Scientist: The target is the phosphocarrier protein HPr from Actinomycetes: MTATRTVTIADPQGLHARPAADFVTASRDFECDLEIQVGDKSGNCKSLLSVLKLGIAHGTLVTLQATGADEERAVTELAELLGHQVQGTSSP

The starting antibody Fv, numbered sequentially along each chain, is: VH: EVQLVESGGGLVKPGGSLKLSCAASGFDLEDSIMSWVRQTPEKRLEWVAMIGVVGSRKYYPDSVKGRFTISRDNAKNTLYLQMSSLRSEDTAMYYCARVYVPNSFSYWGQGTLVTVSS VL: DIQMTQSPASQSASLGESVTITCLASQTIGEYLAWYQQKPGKSPQLLIYAASYLYDGVPSRFSGSGSGTKFSFKISSLQAEDFVSYYCQQSGGSVPTFGGGTKLEIK

Backbone model:
């Protein structure tokens, strides 16, 4: 089905420049489809242009959504990369 | 201004088919996770379909899986719901909705009524 | 699927009072809960997301709290326009599900 994880962006630069490139590179190592959502907008985690277009700042609440065989590992590892999980988070 | 306008509802017999449309304006559909949510005559709200931004990933509850197909045409900024093998329990007001973090529904259209009856 | 039990189904109150509506989830959903208002003849409108975050443009008299399985929604100082229906919705599981709704009626 799908795995979901909500996290607050810890990097002081947000998800721009080097942090965005690192996140996209890490995302491409997973087989599952990966989306990142901020507010009303979403983007493909494996596309640098899509991630940069979102303009994600430090301290922003984002949601990762993964669908595929490695979906739980993907959201766990990528959320760790991005920062602090929202209090009380639990995957199914 | 964000607007979602549904159309294509109507009266259909059990076993029939219907295609709903949702015209979006004020934002690019390709940048949004979109959904269909229905409200039954008993006022129960039920999620029925979701489409992601990646590879046209589509999600359905078991109650409609195999019968309903969500799709989008980003060039026309329009969301669709193809419904087939319709049953009386599919009678509802159908809303298209823009998904907000974390998987809540921030914008809803006015709805289009689907009635399935003999 | 995660079942949401919303209570009460209906509630009477007077202008200026406060009311609390609750939702119980059949399994933990973290803070993945939203609250909606629905006026007669209209579609639902998002009020609260992630259990306690006020959606843009929503008056501060609306608030939400809770985590895990128990969630509360409060309206302080009720206004005439608040006497409509309210729904919770979880997104902690793979299938979003809604509570049964609460109709708020003026005394």
């Amino acid at each position: 089905m799908t795995a979901t994880r909500t996290v607050t962006i810890a990097d002081p630069q947000g998800l721009h420049a080097r942090p965005a490139a690192d996140f996209v590179t890490a995302s491409r190592d997973f087989e599952c489809d990966l989306e990142i959502q901020v507010g009303d907008k979403s983007g493909n985690c494996k596309s640098l242009l899509s991630v940069l277009k979102l303009g994600i700042a430090h301290g922003t609440l984002v949601t990762l959504q993964a669908t595929g065989a490695d979906e739980e590992r993907a959201v766990t590892e990528l959320a760790e990369l991005l920062g602090h999980q929202v209090q009380g988070t639990s995957s199914p | 201004e964000v607007q979602l306008v549904e159309s294509g509802g109507g009266l259909v017999k059990p076993g029939g088919s219907l295609k709903l449309s949702c015209a979006a304006s004020g934002f690019d559909l390709e940048d949004s996770i979109m959904s269909w949510v229905r409200q039954t005559p008993e006022k129960r709200l039920e999620w029925v379909a979701m489409i992601g931004v990646v590879g046209s990933r589509k999600y359905y509850p078991d109650s409609v899986k195999g019968r309903f197909t969500i799709s989008r045409d980003n060039a026309k900024n329009t969301l669709y719901l193809q419904m087939s093998s319709l049953r009386s329990e599919d009678t509802a007001m159908y809303y298209c909705a823009r998904v907000y973090v974390p998987n809540s529904f921030s914008y809803w259209g006015q709805g289009t009524l689907v009635t399935v009856s003999s | 699927d995660i079942q949401m039990t919303q209570s009460p189904a209906s509630q009477s109150a007077s202008l200026g009072e406060s009311v609390t509506i609750t939702c119980l989830a059949s399994q933990t959903i973290g803070e993945y809960l939203a609250w909606y208002q629905q006026k007669p003849g209209k579609s639902p409108q998002l009020l609260i997301y992630a259990a306690s975050y006020l959606y843009d443009g929503v008056p501060s008299r609306f608030s939400g709290s809770g985590s895990g399985t128990k969630f509360s929604f409060k309206i302080s100082s009720l206004q005439a326009e608040d006497f409509v229906s309210y729904y919770c919705q979880q997104s902690g599981g793979s299938v979003p599900t809604f509570g049964g709704g609460t109709k708020l009626e003026i005394k």

Colleague: All structures and outcomes here are computed, not measured, with each substitution's effect inferred from how a prediction model rates the interface.

Scientist: What happens with heavy R57N, heavy Y100L and light T28I together?

Colleague: Heavy Arg57 in CDR-H2 forms a salt bridge with target Asp33 and rests against Thr67. Heavy Tyr100 in CDR-H3 lies on the target's Gly39–Asp40 loop, while light Thr28 has no consistent partner. Predicted binding is weaker, and the antibody has no reliable placement. Losing the charge or the ring could be responsible, but this design cannot separate them.

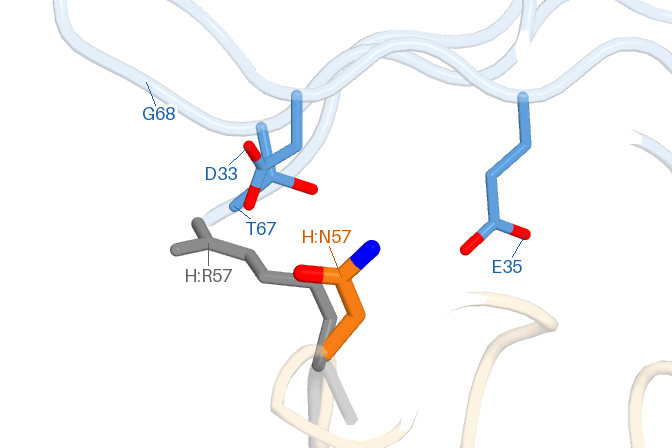
Heavy R57N, overlaid on the baseline pose near target Asp33, Glu35 and Thr67, with the old side chain gray, the new one orange and target residues blue. Only one of the repeated predictions is pictured each time, with dashes for its possible hydrogen bonds; only those that persist from model to model count as bonds in the text.

Scientist: How about heavy I33Y, heavy Y107R and light G93D?

Colleague: Heavy Ile33 in CDR-H1 touches target Ser42, heavy Tyr107 sits against target Asp40, and light Gly93 makes no regular contact. This design is inferior by the score. Its pose is too uncertain to read contacts from, so the individual effects remain unknown.

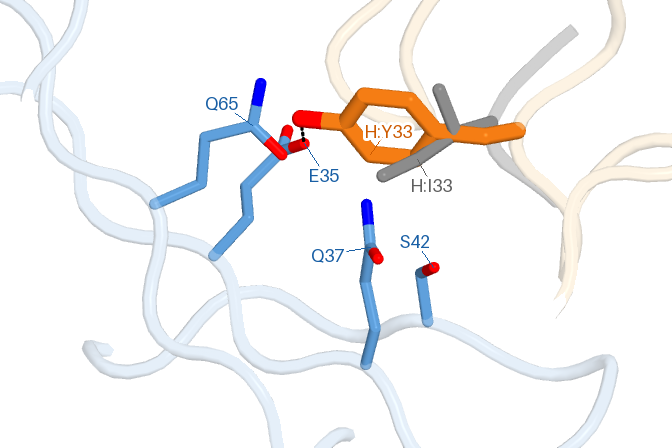
Heavy I33Y near target Glu35, Gln37, Ser42 and Gln65.

Scientist: And heavy D31S alone?

Colleague: Heavy Asp31 in CDR-H1 pairs its backbone with that of target Ser42 and forms a salt bridge with target Lys53, on a helix. The substitution is predicted to diminish binding, and no clear pose emerges. Serine keeps the backbone groups but lacks the negative charge, so the salt bridge probably matters.

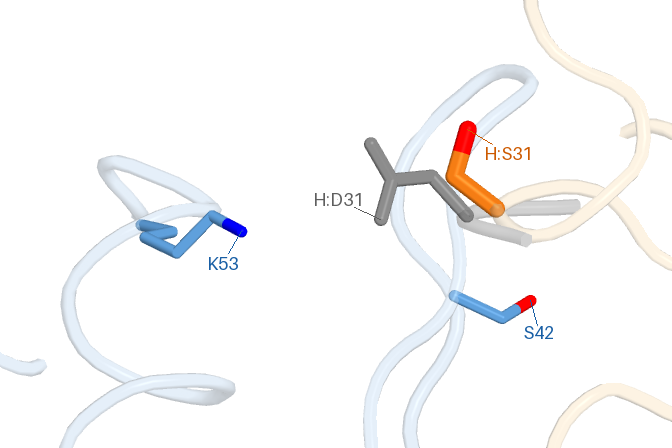
Heavy D31S beside target Ser42 and Lys53.

Scientist: What about heavy V54N, heavy R98T and light Y32F?

Colleague: Heavy Val54 nestles against target Asp33, Glu35 and Asn44, with a backbone hydrogen bond to Glu35. Heavy Arg98 holds target Asp40 through a salt bridge and a hydrogen bond. Light Tyr32 touches target Thr6 and Thr89 and hydrogen-bonds to the Thr6 backbone. The result is a predicted loss, without a dependable pose. A nonpolar side chain, a charge and a hydroxyl go at once, and any could contribute.

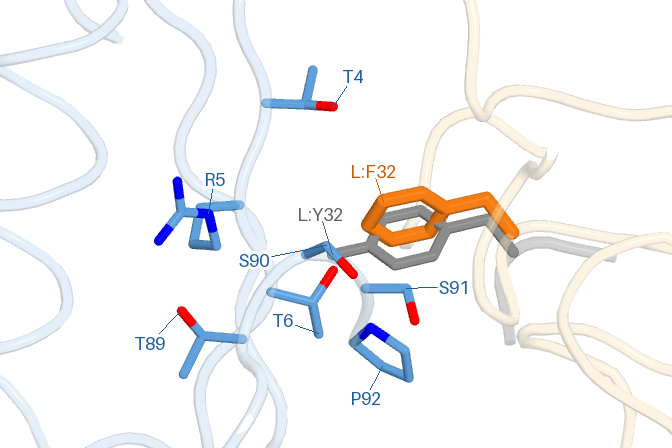
Light Y32F near target Thr4, Arg5, Thr6 and Thr89.

Scientist: Suppose the starting antibody takes heavy G55K, light E31S and light S52N.

Colleague: Heavy Gly55 in CDR-H2 and light Ser52 have no lasting target contacts, and light Glu31 only grazes target Gln87 and Gly88. The modelled interface improves greatly, making this the baseline. Heavy Lys55 forms a salt bridge with target Asp33, while neither new light residue engages the target. Heavy Val101 also reaches target Leu61 and heavy Asn103 hydrogen-bonds to Gln37, though heavy Ser106 loses its bond to Asp40. The new charge pair is a plausible cause, but it is not isolated.

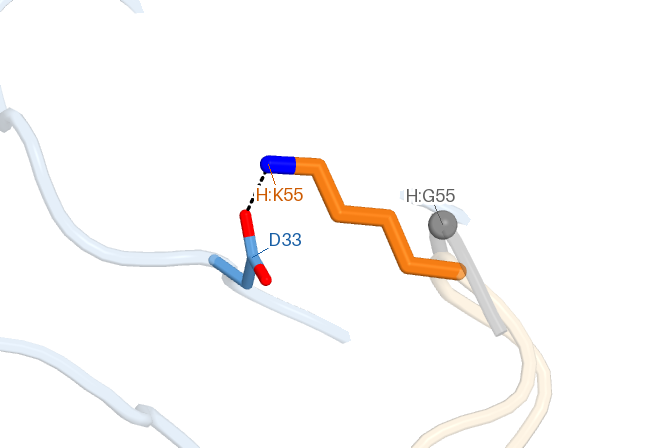
Heavy G55K beside target Asp33.

Scientist: What does heavy P102N do on that baseline?

Colleague: Heavy Pro102 in CDR-H3 just brushes target Thr6, Gln37 and Thr63. Predicted binding is stronger, so the substitution carries forward. Asn102 hydrogen-bonds to Thr6 and makes a backbone hydrogen bond with Thr63. Heavy Val99 replaces Val101 and Asn103 in backbone bonding to target Gln37, and heavy Ser106 regains Asp40. Unlike proline, asparagine offers a backbone NH and a polar side chain, which likely suit these threonine-bearing strands.

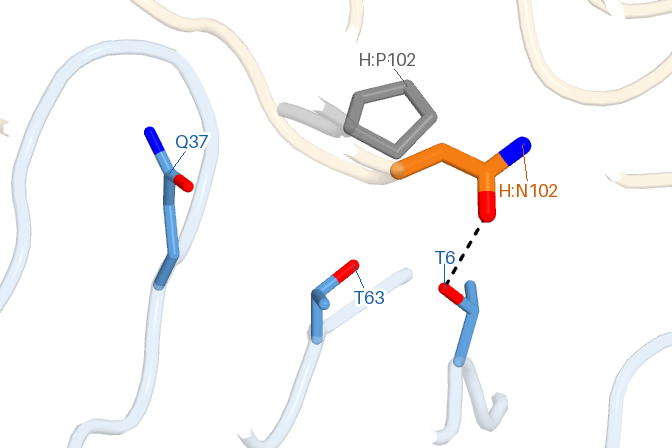
Heavy P102N among target Thr6, Gln37 and Thr63.

Scientist: And heavy R98D?

Colleague: Heavy Arg98, at the base of CDR-H3, supplies a salt bridge and hydrogen bond to target Asp40. This is a large predicted loss, and the complex has no settled arrangement. Aspartate presumably removes the attraction and puts like charges close together.

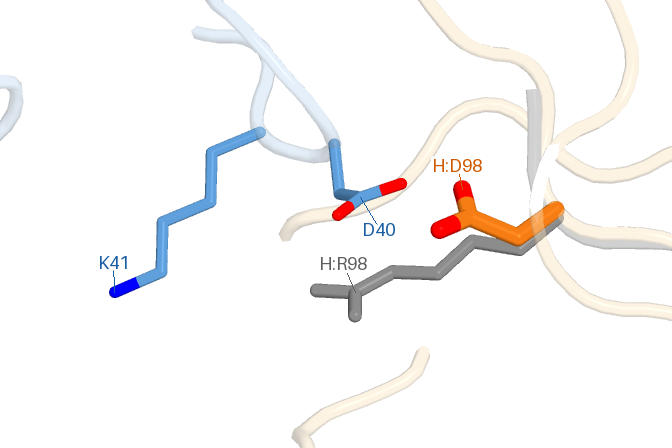
Heavy R98D, overlaid on the baseline pose near target Asp40 and Lys41.

Scientist: How does heavy G52A fare?

Colleague: Heavy Gly52 in CDR-H2 makes only glancing contact with target Glu35. The design is superior by the score and becomes the baseline. Ala52 touches Glu35 just as lightly, but heavy Ile33 now settles against that residue. The methyl group may steady the loop or its neighbours, although the contacts offer only a partial explanation.

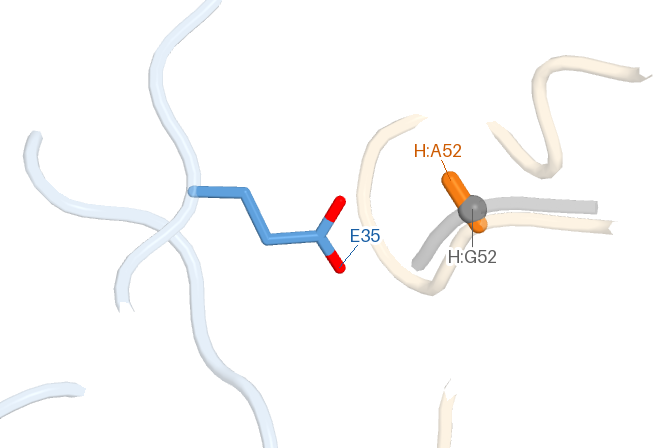
Heavy G52A beside target Glu35.

Scientist: What about heavy Y100E?

Colleague: Heavy Tyr100 covers target Gly39 and Asp40. The modelled interface deteriorates sharply, leaving no trustworthy pose. The likely cost is losing a broad ring that fits against the exposed loop, perhaps compounded by repulsion from Asp40.

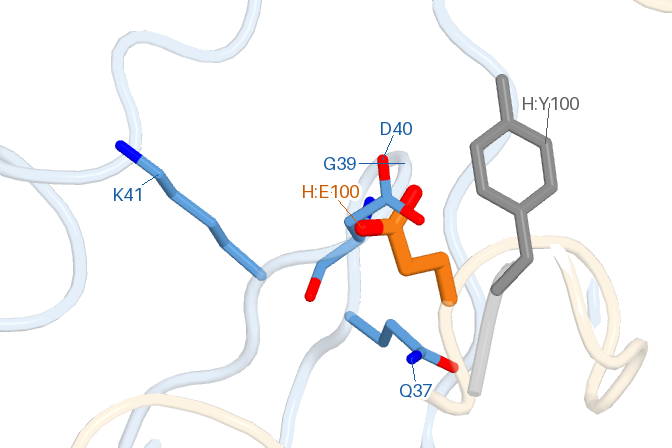
Heavy Y100E, overlaid on the baseline pose near target Gln37, Gly39 and Asp40.

Scientist: And if the substitution is heavy R57S?

Colleague: Heavy Arg57 still has its salt bridge to target Asp33 and its contact with Thr67. Predicted binding is essentially unchanged, and the baseline stays. Ser57 has no steady partner, so those contacts appear dispensable here, possibly because heavy Lys55 also pairs with Asp33.

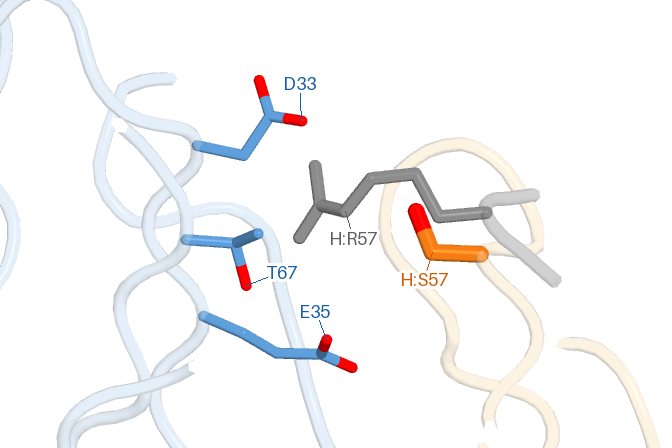
Heavy R57S near target Asp33, Glu35 and Thr67.

Scientist: Take heavy V53R, K55Y and Y100L together.

Colleague: Heavy Val53 touches target Ser42 and makes a backbone hydrogen bond with Glu35. Heavy Lys55 pairs with target Asp33, and heavy Tyr100 lies over Gly39 and Asp40. The combination is predicted to diminish binding severely, and its placement is unresolved. Crowding at heavy position 53, the lost charge and the missing ring are all possible causes.

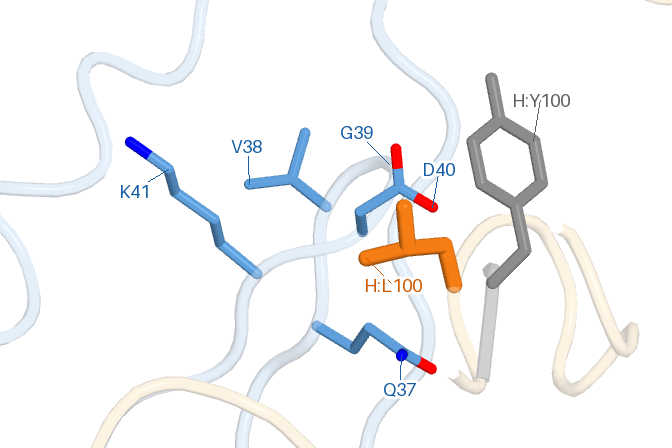
Heavy Y100L, overlaid on the baseline pose near target Gln37, Gly39 and Asp40.

Scientist: What does heavy V101L give?

Colleague: Heavy Val101 bonds backbone to backbone with target Gly39 and fits against Leu61, Val62 and Thr63. The design is inferior by the score. Leu101 keeps the Gly39 bond but trades Thr63 for Val38. Heavy Asn102 and light Tyr32 both lose their packing against target Thr6, while light Tyr32 reaches Thr4 and light Ser94 reaches Met1. The longer side chain seems to shift the surrounding fit.

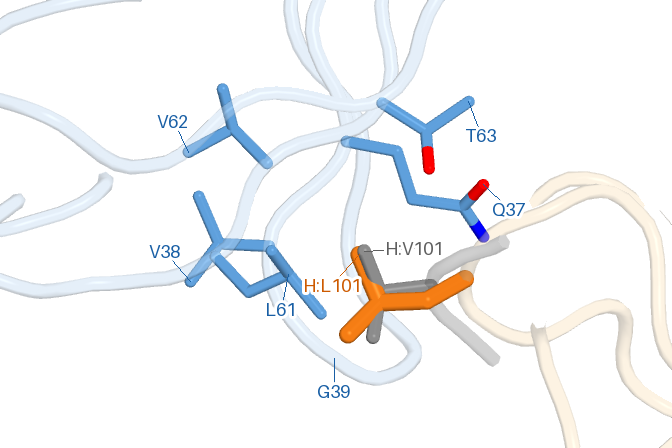
Heavy V101L among target Val38, Gly39, Leu61, Val62 and Thr63.

Scientist: How about heavy I33R, A52S and N102P?

Colleague: Heavy Ile33 rests on target Glu35 and Ser42, heavy Ala52 skims Glu35, and heavy Asn102 bonds to target Thr6 and Thr63. Predicted binding is weaker. Arg33 gains a salt bridge to Glu35 and a hydrogen bond to target Gln65, while Ser52 remains a marginal contact. Pro102 gives up the asparagine's bonds, and heavy Val99 loses its bond to target Gln37. Restoring proline undoes an earlier gain and may explain the decline, leaving the value of Arg33 uncertain.

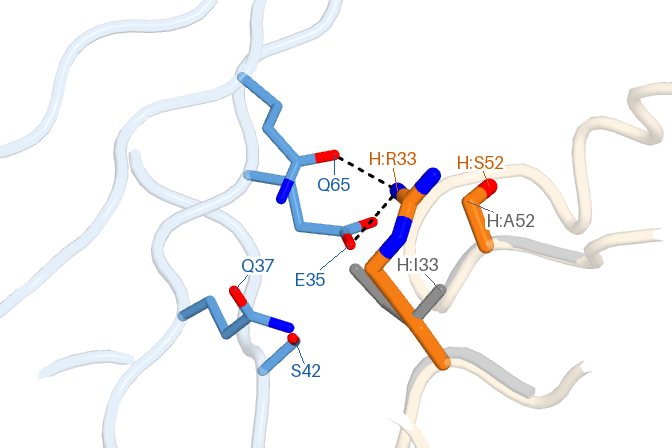
Heavy I33R and A52S near target Glu35, Gln37, Ser42 and Gln65.

Scientist: What about light Y53L?

Colleague: Light Tyr53 in CDR-L2 leans on target Leu61. The score is about level, so the baseline is retained. Leu53 hardly reaches Leu61, and heavy Tyr59 picks up a contact with target Met1. The ring at light position 53 appears to contribute little.

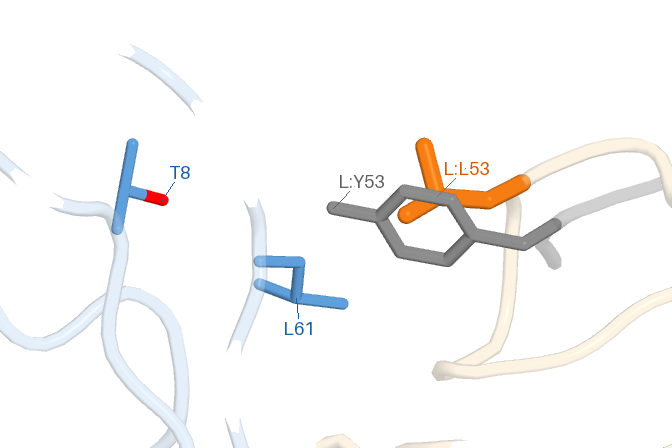
Light Y53L near target Thr8 and Leu61.

Scientist: And heavy Y100R?

Colleague: This replaces the heavy Tyr100 ring on target Gly39 and Asp40. The predicted loss is large. Arg100 still touches both, forms a salt bridge with Asp40 and makes a backbone hydrogen bond with target Gln37, while heavy Val99 loses its own bond there. The contacts alone do not explain the drop. Since both charges fare badly at this position, the tyrosine's shape probably matters more than charge pairing.

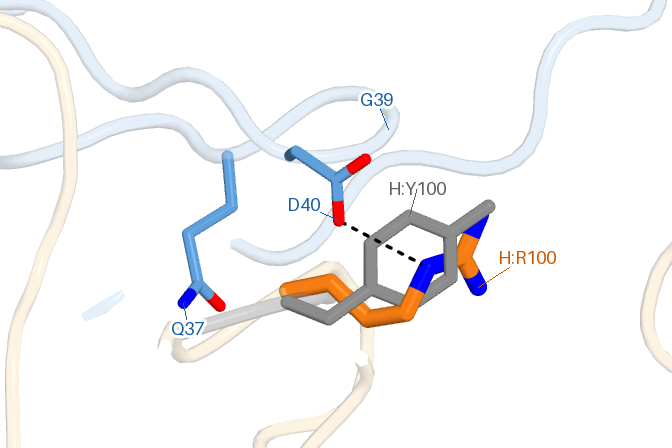
Heavy Y100R beside target Gln37, Gly39 and Asp40.

Scientist: What comes of heavy D31N, V53A and K55F?

Colleague: Heavy Asp31 pairs with target Lys53 and bonds to the Ser42 backbone. Heavy Val53 touches target Ser42 and bonds to Glu35, and heavy Lys55 pairs with Asp33. The modelled interface deteriorates. Asn31 and Ala53 keep their backbone bonds, and Phe55 lies against target Asp33 and Leu34. However, the salt bridges from heavy positions 31 and 55 vanish, as does packing on target Ser42 from heavy positions 33 and 53. These losses probably contribute, in unknown proportions.

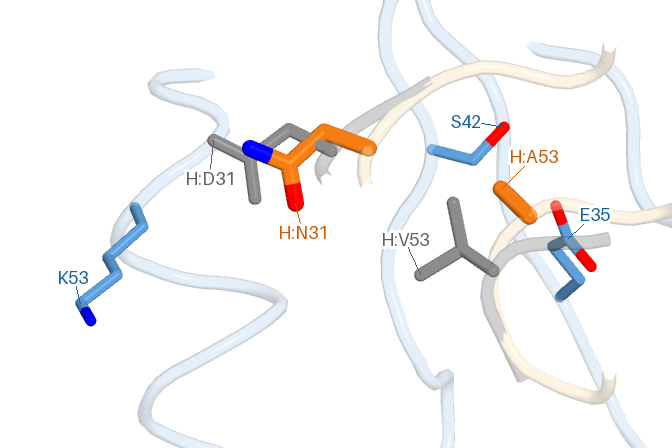
Heavy D31N and V53A near target Glu35, Ser42 and Lys53.

Scientist: Which design is best overall?

Colleague: The baseline carrying heavy G52A, G55K and P102N with light E31S and S52N. It has a confidently modelled interface and far stronger predicted binding than the start. Its sequence is: VH: EVQLVESGGGLVKPGGSLKLSCAASGFDLEDSIMSWVRQTPEKRLEWVAMIAVVKSRKYYPDSVKGRFTISRDNAKNTLYLQMSSLRSEDTAMYYCARVYVNNSFSYWGQGTLVTVSS VL: DIQMTQSPASQSASLGESVTITCLASQTIGSYLAWYQQKPGKSPQLLIYAANYLYDGVPSRFSGSGSGTKFSFKISSLQAEDFVSYYCQQSGGSVPTFGGGTKLEIK

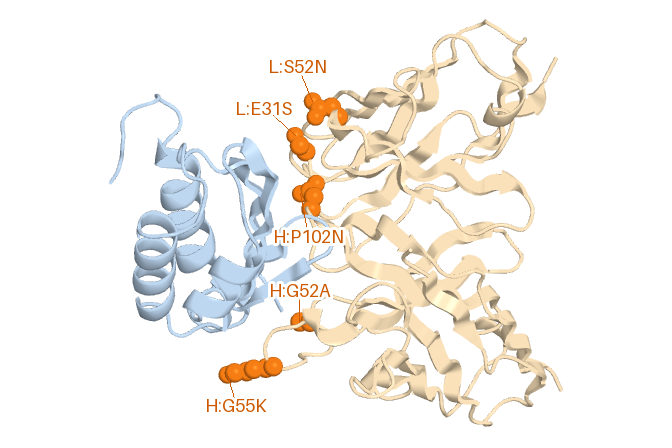
The final complex, with the target pale blue, the antibody pale orange and side chains that differ from the start as orange spheres.

Scientist: So what does this target want from a binder?

Colleague: The predictions favor a mostly heavy-chain interface across the target's strands and its Gly39–Asp40 loop. They prefer heavy Arg98 and the ring of heavy Tyr100 at Asp40, and an acidic heavy residue 31 facing target Lys53. Heavy Lys55 suits target Asp33, though its support comes only from combined substitutions.

They also favor compact heavy Val101 against target Leu61 to Thr63, hydrogen-bonding heavy Asn102 at Thr6 and Thr63, and alanine over glycine at heavy position 52. Heavy Arg57 and light Tyr53 each look replaceable in this setting.

On the heavy chain, the predictions argue against serine at 31, an acid at 98, either charge at 100, the longer leucine at 101 and proline at 102. An added salt bridge is no assurance of a predicted gain when it replaces a side chain that already fits.